Target, lysophospholipase L1 from Cognatishimia (possibly a single domain of it): MTEKRVLCFGDSNTWGSIPATGKRHPRGVRWVSRLGQVLGEEWDVVSEGLSGRTATGLDPVMRLNSAYDDLSVALRSHKPIDHVVLMLGTNDFKRRFGLSEFDIAAGLAHLIDLVLKSDEVVGDDASRLILVAPLSIRLDGALDPDQRDRRRLEFSDAVGISERLPSRLALLAEEKGCAFLDPNATLQASEVDAIHWDAETHIAFAELVASQLKN

Starting binder, a 65-residue minibinder: MSEWTEQLLIDIAQTAYRRKKSGKNKKIRKQVLKALIVQALKQAKKEGILEEVKRLVKEILKILS

Structure prediction before any mutation:
């Protein structure tokens, strides 16, 4: 039985942030760890989530490397890789970047190209790359009072962009021949802080990814 | 109907047409078409035009089937 390696590349929702706390959901709850449990021992599921990661460029406020450079390192460090789950875009919605859904899709297109050109990654089968739309921003809910003003400023005018992005990513996946998963069909971000996922959402998302991988 | 909902219907029609014309990436195009339909119906529900958009999607798929 050949072990199958899955690289899960993303942001704070891949790292496993608990809404409004700065803390991480425990193993078995955060979706990457949970995914490994759901898939079983023939799968090696690798977590590469980083809080604040954008798809499109440098963030001088967070002082992060580009996702392109980080992904290049991760692909080389973890190869051979049979599957990639790529989920970014949430941090690109921040007002300071001024990005449209088309700009964010263009940034993701470069990351997809990097995966598909990388030696010993997805085995020349683009459908082993799963492009995942991020969950839409929730500013219409009852936000935690300590988060409310910051989130409204940080993500002002972003709800529409976050709702329009999934269709742009669906078309991008078709263009690149990779798989597509839109968790917005059944899941929502937490009401607490607009962007992070509660435990139930992490567990449900792990099931969606497992189903996609076994398809 | 908003301009965004119209764009989603156009996206559905173009994807359905490409799926019919090409055997290449059939699985991916089916998956993408399904996702676009779900997105369009969700948007249509928010705009209060769900039944109109359901009808249009069915007509698009019938014509291009």
């Amino acid at each position: 039985m050949t072990e199958k390696r899955v690289l899960c590349f993303g942001d704070s929702n891949t790292w496993g942030s608990i809404p409004a706390t700065g803390k991480r959901h425990p193993r078995g709850v955060r979706w990457v760890s949970r995914l490994g449990q759901v898939l079983g021992e023939e799968w090696d599921v690798v977590s590469e989530g980083l809080s604040g990661r954008t798809a499109t460029g440098l963030d001088p406020v967070m002082r992060l490397n580009s996702a392109y450079d980080d992904l290049s390192v991760a692909l080389r460090s973890h190869k051979p890789i049979d599957h990639v789950v790529l989920m970014l875009g949430t941090n690109d919605f921040k007002r300071r970047f001024g990005l449209s859904e088309f700009d964010i899709a263009a940034g993701l297109a470069h990351l997809i190209d990097l995966v598909l050109k990388s030696d010993e990654v997805v085995g020349d089968d683009a459908s082993r790359l799963i492009l995942v739309a991020p969950l839409s921003i929730r500013l219409d809910g009852a936000l935690d009072p300590d988060q409310r003003d910051r989130r409204r400023l940080e993500f002002s005018d972003a709800v529409g962009i976050s709702e329009r992005l999934p269709s742009r990513l669906a078309l991008l996946a078709e263009e690149k021949g990779c798989a597509f998963l839109d968790p917005n069909a059944t899941l929502q971000a937490s009401e607490v802080d607009a962007i992070h996922w509660d435990a139930e959402t992490h567990i449900a998302f792990a099931e969606l990814v497992a189903s996609q991988l076994k398809n | 109907m908003s301009e965004w909902t119209e764009q989603l219907l156009i996206d559905i029609a173009q994807t359905a047409y490409r799926r019919k014309k090409s055997g290449k990436n059939k699985k991916i195009r089916k998956q993408v078409l399904k996702a676009l339909i779900v997105q369009a119906l969700k948007q249509a529900k928010k705009e209060g035009i769900l039944e109109e958009v359901k009808r249009l999607v069915k007509e698009i798929l019938k014509i291009l089937s």

The site centers on a target helix bearing E163, R164, S167, R168, A170, L171 and E174, beside a strand containing A179 and F180. The binder's first helix lies along the target helix, while its second also reaches the strand and nearby loops. Residues numbered up to 65 below are the binder's, and those above 100 are the target's.

All structures and outcomes here come from prediction and may not reflect real binding. Each step is compared with the working design, the best so far.

## Step 1: Position 31

Changing Q to N at position 31 gives a variant predicted to associate more readily with the target. Q31, in the second helix, rests against the target's F180 and hydrogen-bonds to its backbone and to Q212. The shorter N31 holds no steady contact in this model, so the contacts do not explain the gain. The change is carried forward.

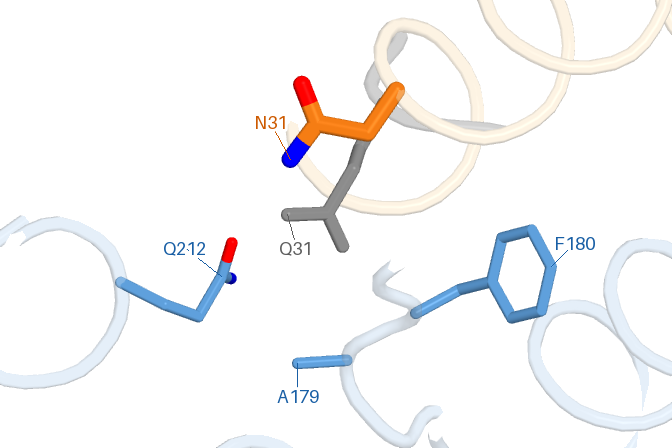
Q to N at position 31 near the target's A179, F180 and Q212, with the old side chain gray, the new one orange and target residues blue. Each close-up shows one of several predicted models, with close polar atoms joined by dashes; some don't hold up in repeat predictions, and the text doesn't count them.

## Step 2: Position 18

When R to K at position 18 is modeled, the complex is destabilized. Either side chain forms a salt bridge from the first helix to the target's E174, and the variant even adds a hydrogen bond from K27 to the N215 backbone. Charge alone seems insufficient here; arginine's longer reach and broad guanidinium group may suit the carboxylate better. R18 stays.

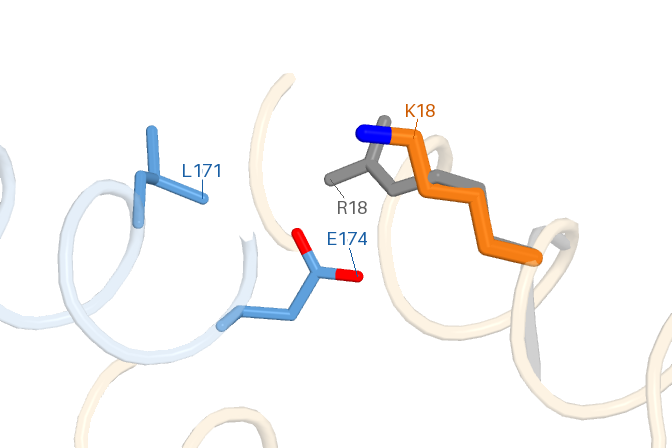
R to K at position 18, with the target's L171 and E174.

## Step 3: Positions 27, 29 and 32

K to L at position 27, R to Y at position 29 and V to Q at position 32 together leave the binder far less potent in prediction. No reliable placement on the target emerges. In the working design, K27 grazes N215, R29 forms a salt bridge with E174, and V32 sits against A170 and E174. Losing a charge or crowding a polar group into that close contact could be responsible. None of the changes is kept.

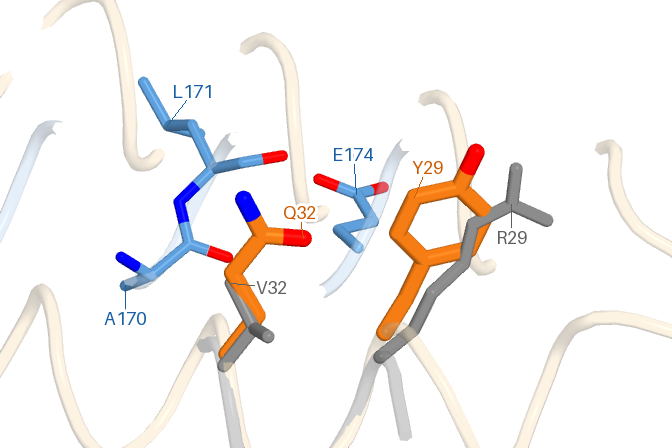
V to Q at position 32 and R to Y at position 29, overlaid on the earlier pose with the target's A170, L171 and E174.

## Step 4: Positions 11, 28 and 29

With D to N at position 11, I to L at position 28 and R to T at position 29, the binder is expected to associate far less readily. Its position becomes uncertain. The variant removes the charges pairing D11 with the target's R168 and R29 with E174, and reshapes the side chain lying against G177, C178 and A179. These effects cannot be separated, and the set is dropped.

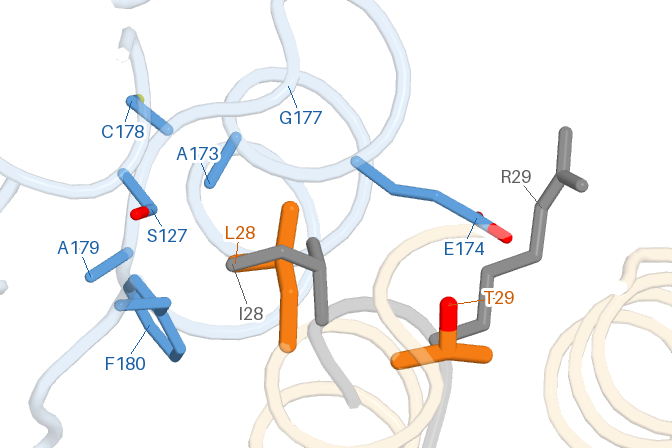
I to L at position 28 and R to T at position 29, near the target's E174, G177, C178 and A179.

## Step 5: Positions 11, 18 and 25

Modeling D to L at position 11, R to N at position 18 and N to M at position 25 greatly destabilizes the complex. No convincing arrangement remains. N25, in a loop, only skims the target's G177, so the lost salt bridges to R168 and E174 are likelier causes. The working design stands.

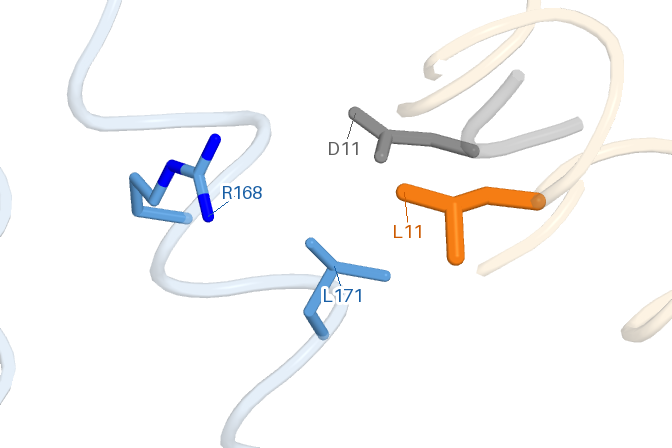
D to L at position 11, with the target's R168 and L171.

## Step 6: Position 11

D to L at position 11 alone makes the predicted binding far weaker. Again the binder finds no dependable placement, so this change could by itself account for step 5. D11 touches the target's L171, which might seem to invite leucine, but it also pairs with R168. That charge pairing appears to matter more, and D11 stays.

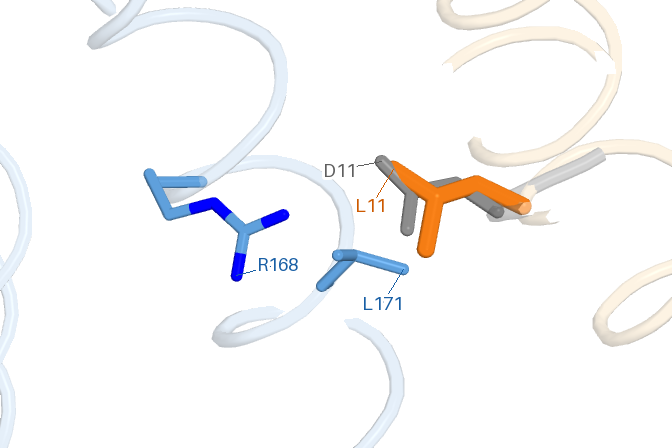
The single change of D to L at position 11, beside the target's R168 and L171.

## Step 7: Position 5

T to A at position 5 yields a variant predicted to associate about as readily as the working design. Neither side chain at this first-helix position engages the target steadily, which fits the result. Elsewhere, Q39 trades a hydrogen bond to the E163 backbone for contacts with P166 and D182. T5 is retained.

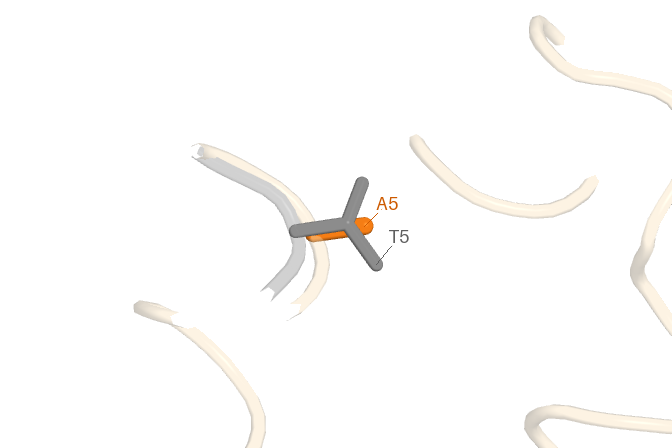
T to A at position 5, with no target residue near enough to draw.

## Step 8: Position 29

When R to H at position 29 is modeled, the complex loses stability. Histidine still lies against the target's E174, but a hydrogen bond replaces the salt bridge, and Q39 shifts as in step 7. Histidine is mostly neutral, suggesting that a positive charge is useful beside this glutamate. The change is discarded.

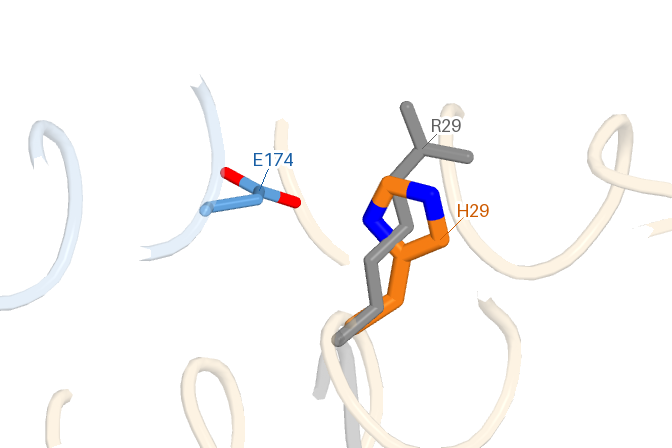
R to H at position 29, with the target's E174.

## Step 9: Positions 27, 29 and 42

K to I at position 27, R to H at position 29 and K to E at position 42 are predicted to render the binder far less potent. It has no well-defined pose. The loss exceeds that from H29 alone, implicating one or both of the other changes. K27 lies near the target's N215, and K42 donates a hydrogen bond to the N184 backbone, which glutamate's carboxylate cannot do. The set is dropped.

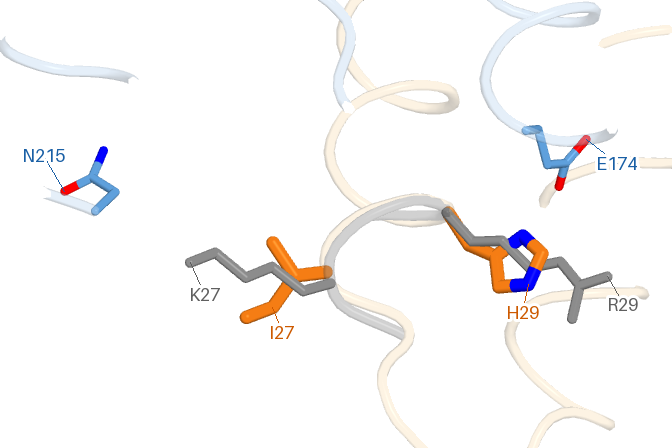
R to H at position 29 and K to I at position 27, with the target's E174 and N215.

## Step 10: Position 36

With L to E at position 36, the binder is expected to associate far less readily. The model cannot place it with confidence. L36 rests against the target's S167, close to A170 and L171, where a carboxylate would probably shed water without finding a compensating charge. L36 stays.

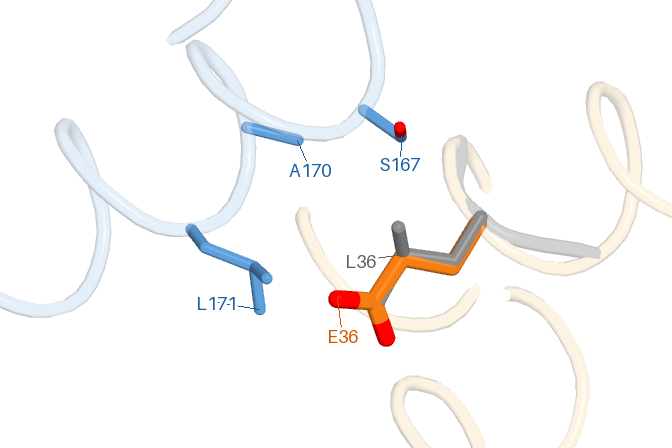
L to E at position 36, overlaid on the earlier pose with the target's S167, A170 and L171.

## Step 11: Position 39

Changing Q to I at position 39 stabilizes the modeled complex. Glutamine hydrogen-bonds to the target's E163 backbone, though its partners vary between models. Isoleucine instead settles against P166 and S167. A compact nonpolar group may fit the proline ring better than a flexible amide does. I39 joins the working design.

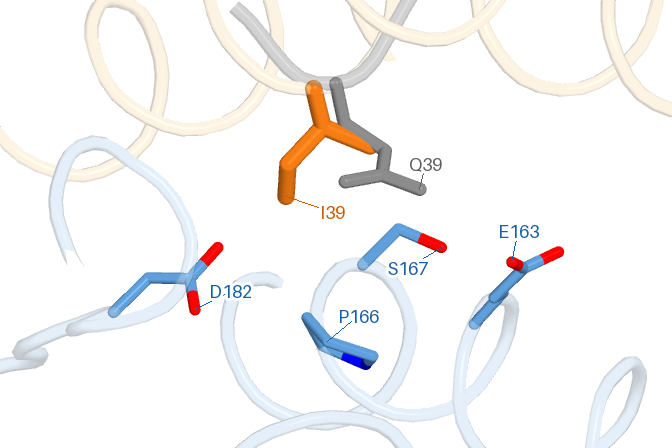
Q to I at position 39, with the target's E163, P166, S167 and D182.

## Step 12: Positions 8, 15 and 42

L to Q at position 8, T to N at position 15 and K to T at position 42 sharply reduce predicted potency. The binder's placement is unresolved. L8 brushes the target's S167 and R168, while T15 lightly meets L171 and E174. Both replacements add polarity along the first helix, and threonine at 42 is probably too short to reach N184. No single cause is isolated, and none of the changes is kept.

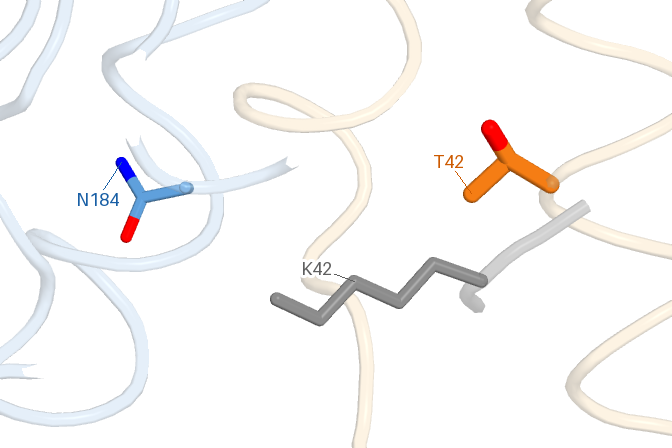
K to T at position 42, overlaid on the earlier pose with the target's N184.

## Step 13: Positions 4, 15 and 29

W to F at position 4, T to V at position 15 and R to K at position 29 give a variant predicted to associate more readily. F4 preserves the aromatic contact with the target's R164. V15, with a methyl in place of a hydroxyl, turns a glancing contact into packing against E174. K29 loses the salt bridge to E174 but remains beside it and positively charged. The credit cannot be divided, and all three are carried forward.

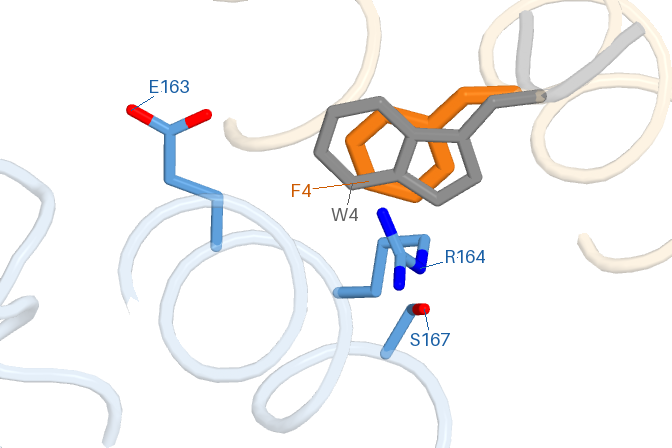
W to F at position 4, with the target's E163, R164 and S167.

## Step 14: Position 18

When R to Y at position 18 is modeled, the complex is strongly destabilized. Tyrosine makes no lasting contact. R19 takes over the salt bridge to the target's E174, but I28 loses touch with G177 and V38 with A185. As in step 2, preserving a bridge to E174 seems not to replace arginine at this position. R18 stays.

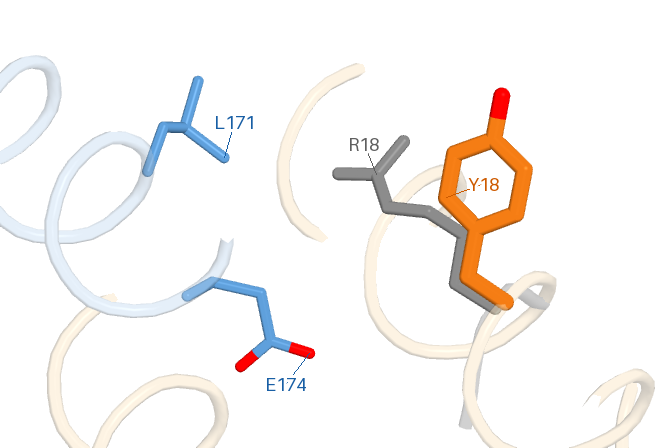
R to Y at position 18, with the target's L171 and E174.

## Step 15: Position 31

N to Q at position 31, reversing step 1, leaves predicted potency about the same. N31 by now hydrogen-bonds to the target's F180 backbone. Glutamine does so too, while also touching F180 and bonding to Q212. The added contacts bring no evident benefit, and asparagine's earlier advantage may depend on the surrounding sequence. N31 is retained.

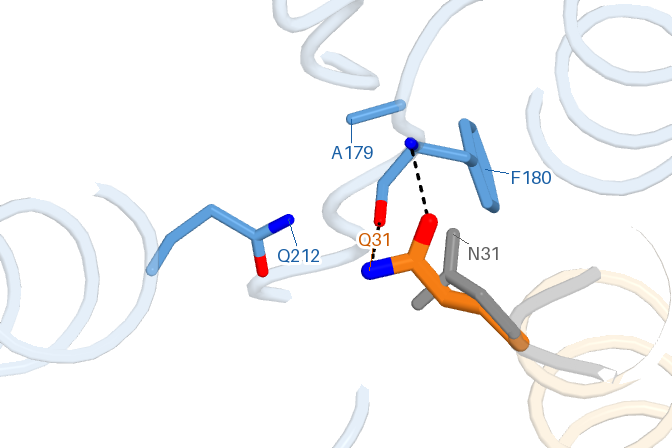
N to Q at position 31, with the target's A179, F180 and Q212.

## Step 16: Positions 7, 8 and 46

With Q to F at position 7, L to Q at position 8 and K to Y at position 46, the binder is expected to associate far less readily. No credible pose is found. Q7 and L8 only skim the target's R168 and S167, respectively, whereas K46 forms a salt bridge with E163 that tyrosine cannot reproduce. Glutamine at 8 also appears in step 12, making it another suspect, though it is never tested alone. The set is dropped.

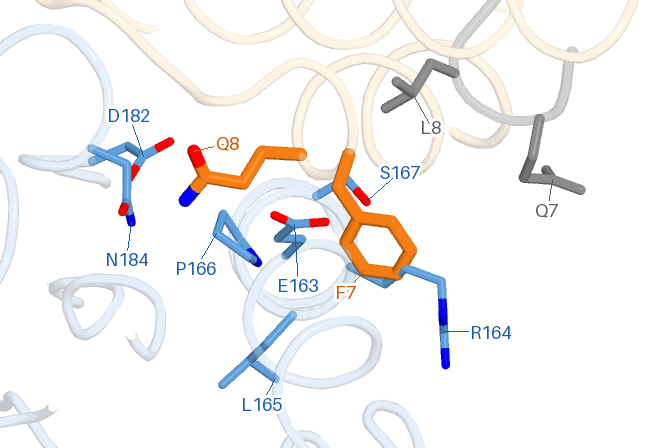
L to Q at position 8 and Q to F at position 7, overlaid on the earlier pose near the target's E163, R164 and S167.

## The resulting design

The best design is that of step 13, carrying F4, V15, K29, N31 and I39. Its interface is confidently modeled, and it is predicted to bind far better than the starting binder.

Final sequence: MSEFTEQLLIDIAQVAYRRKKSGKNKKIKKNVLKALIVIALKQAKKEGILEEVKRLVKEILKILS

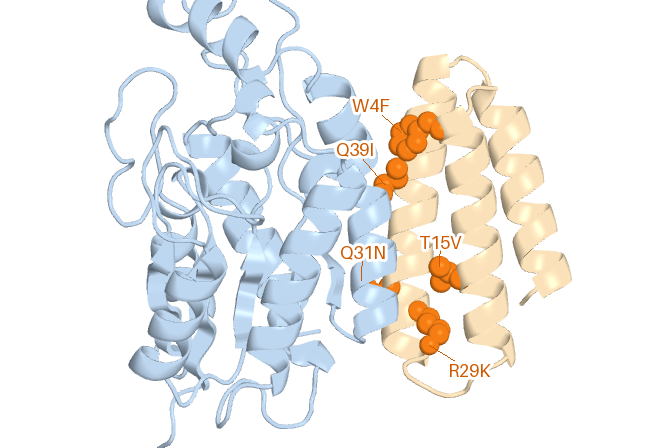
The whole final complex, with the target pale blue, the binder pale orange and side chains that differ from the start as orange spheres.

## What the target favors

The predictions favor a binder that answers the charges along the target helix: aspartate at 11 for R168, arginine at 18 for E174, and probably a positive side chain at 29 nearby. They also favor nonpolar side chains against the stretch from P166 to A170, with leucine at 36 and isoleucine at 39. Either asparagine or glutamine serves at 31, facing the F180 backbone.

Other features of the modeled interface are not tested individually. These include an aromatic ring at 4 against R164, branched nonpolar residues at 15, 28 and 32, and lysines at 42 and 46 reaching N184 and E163.

The predictions argue against making position 11 hydrophobic, replacing R18 with lysine or tyrosine, and placing histidine at 29 or a negative charge at 36. They also caution against choosing a side chain simply because it makes more contacts.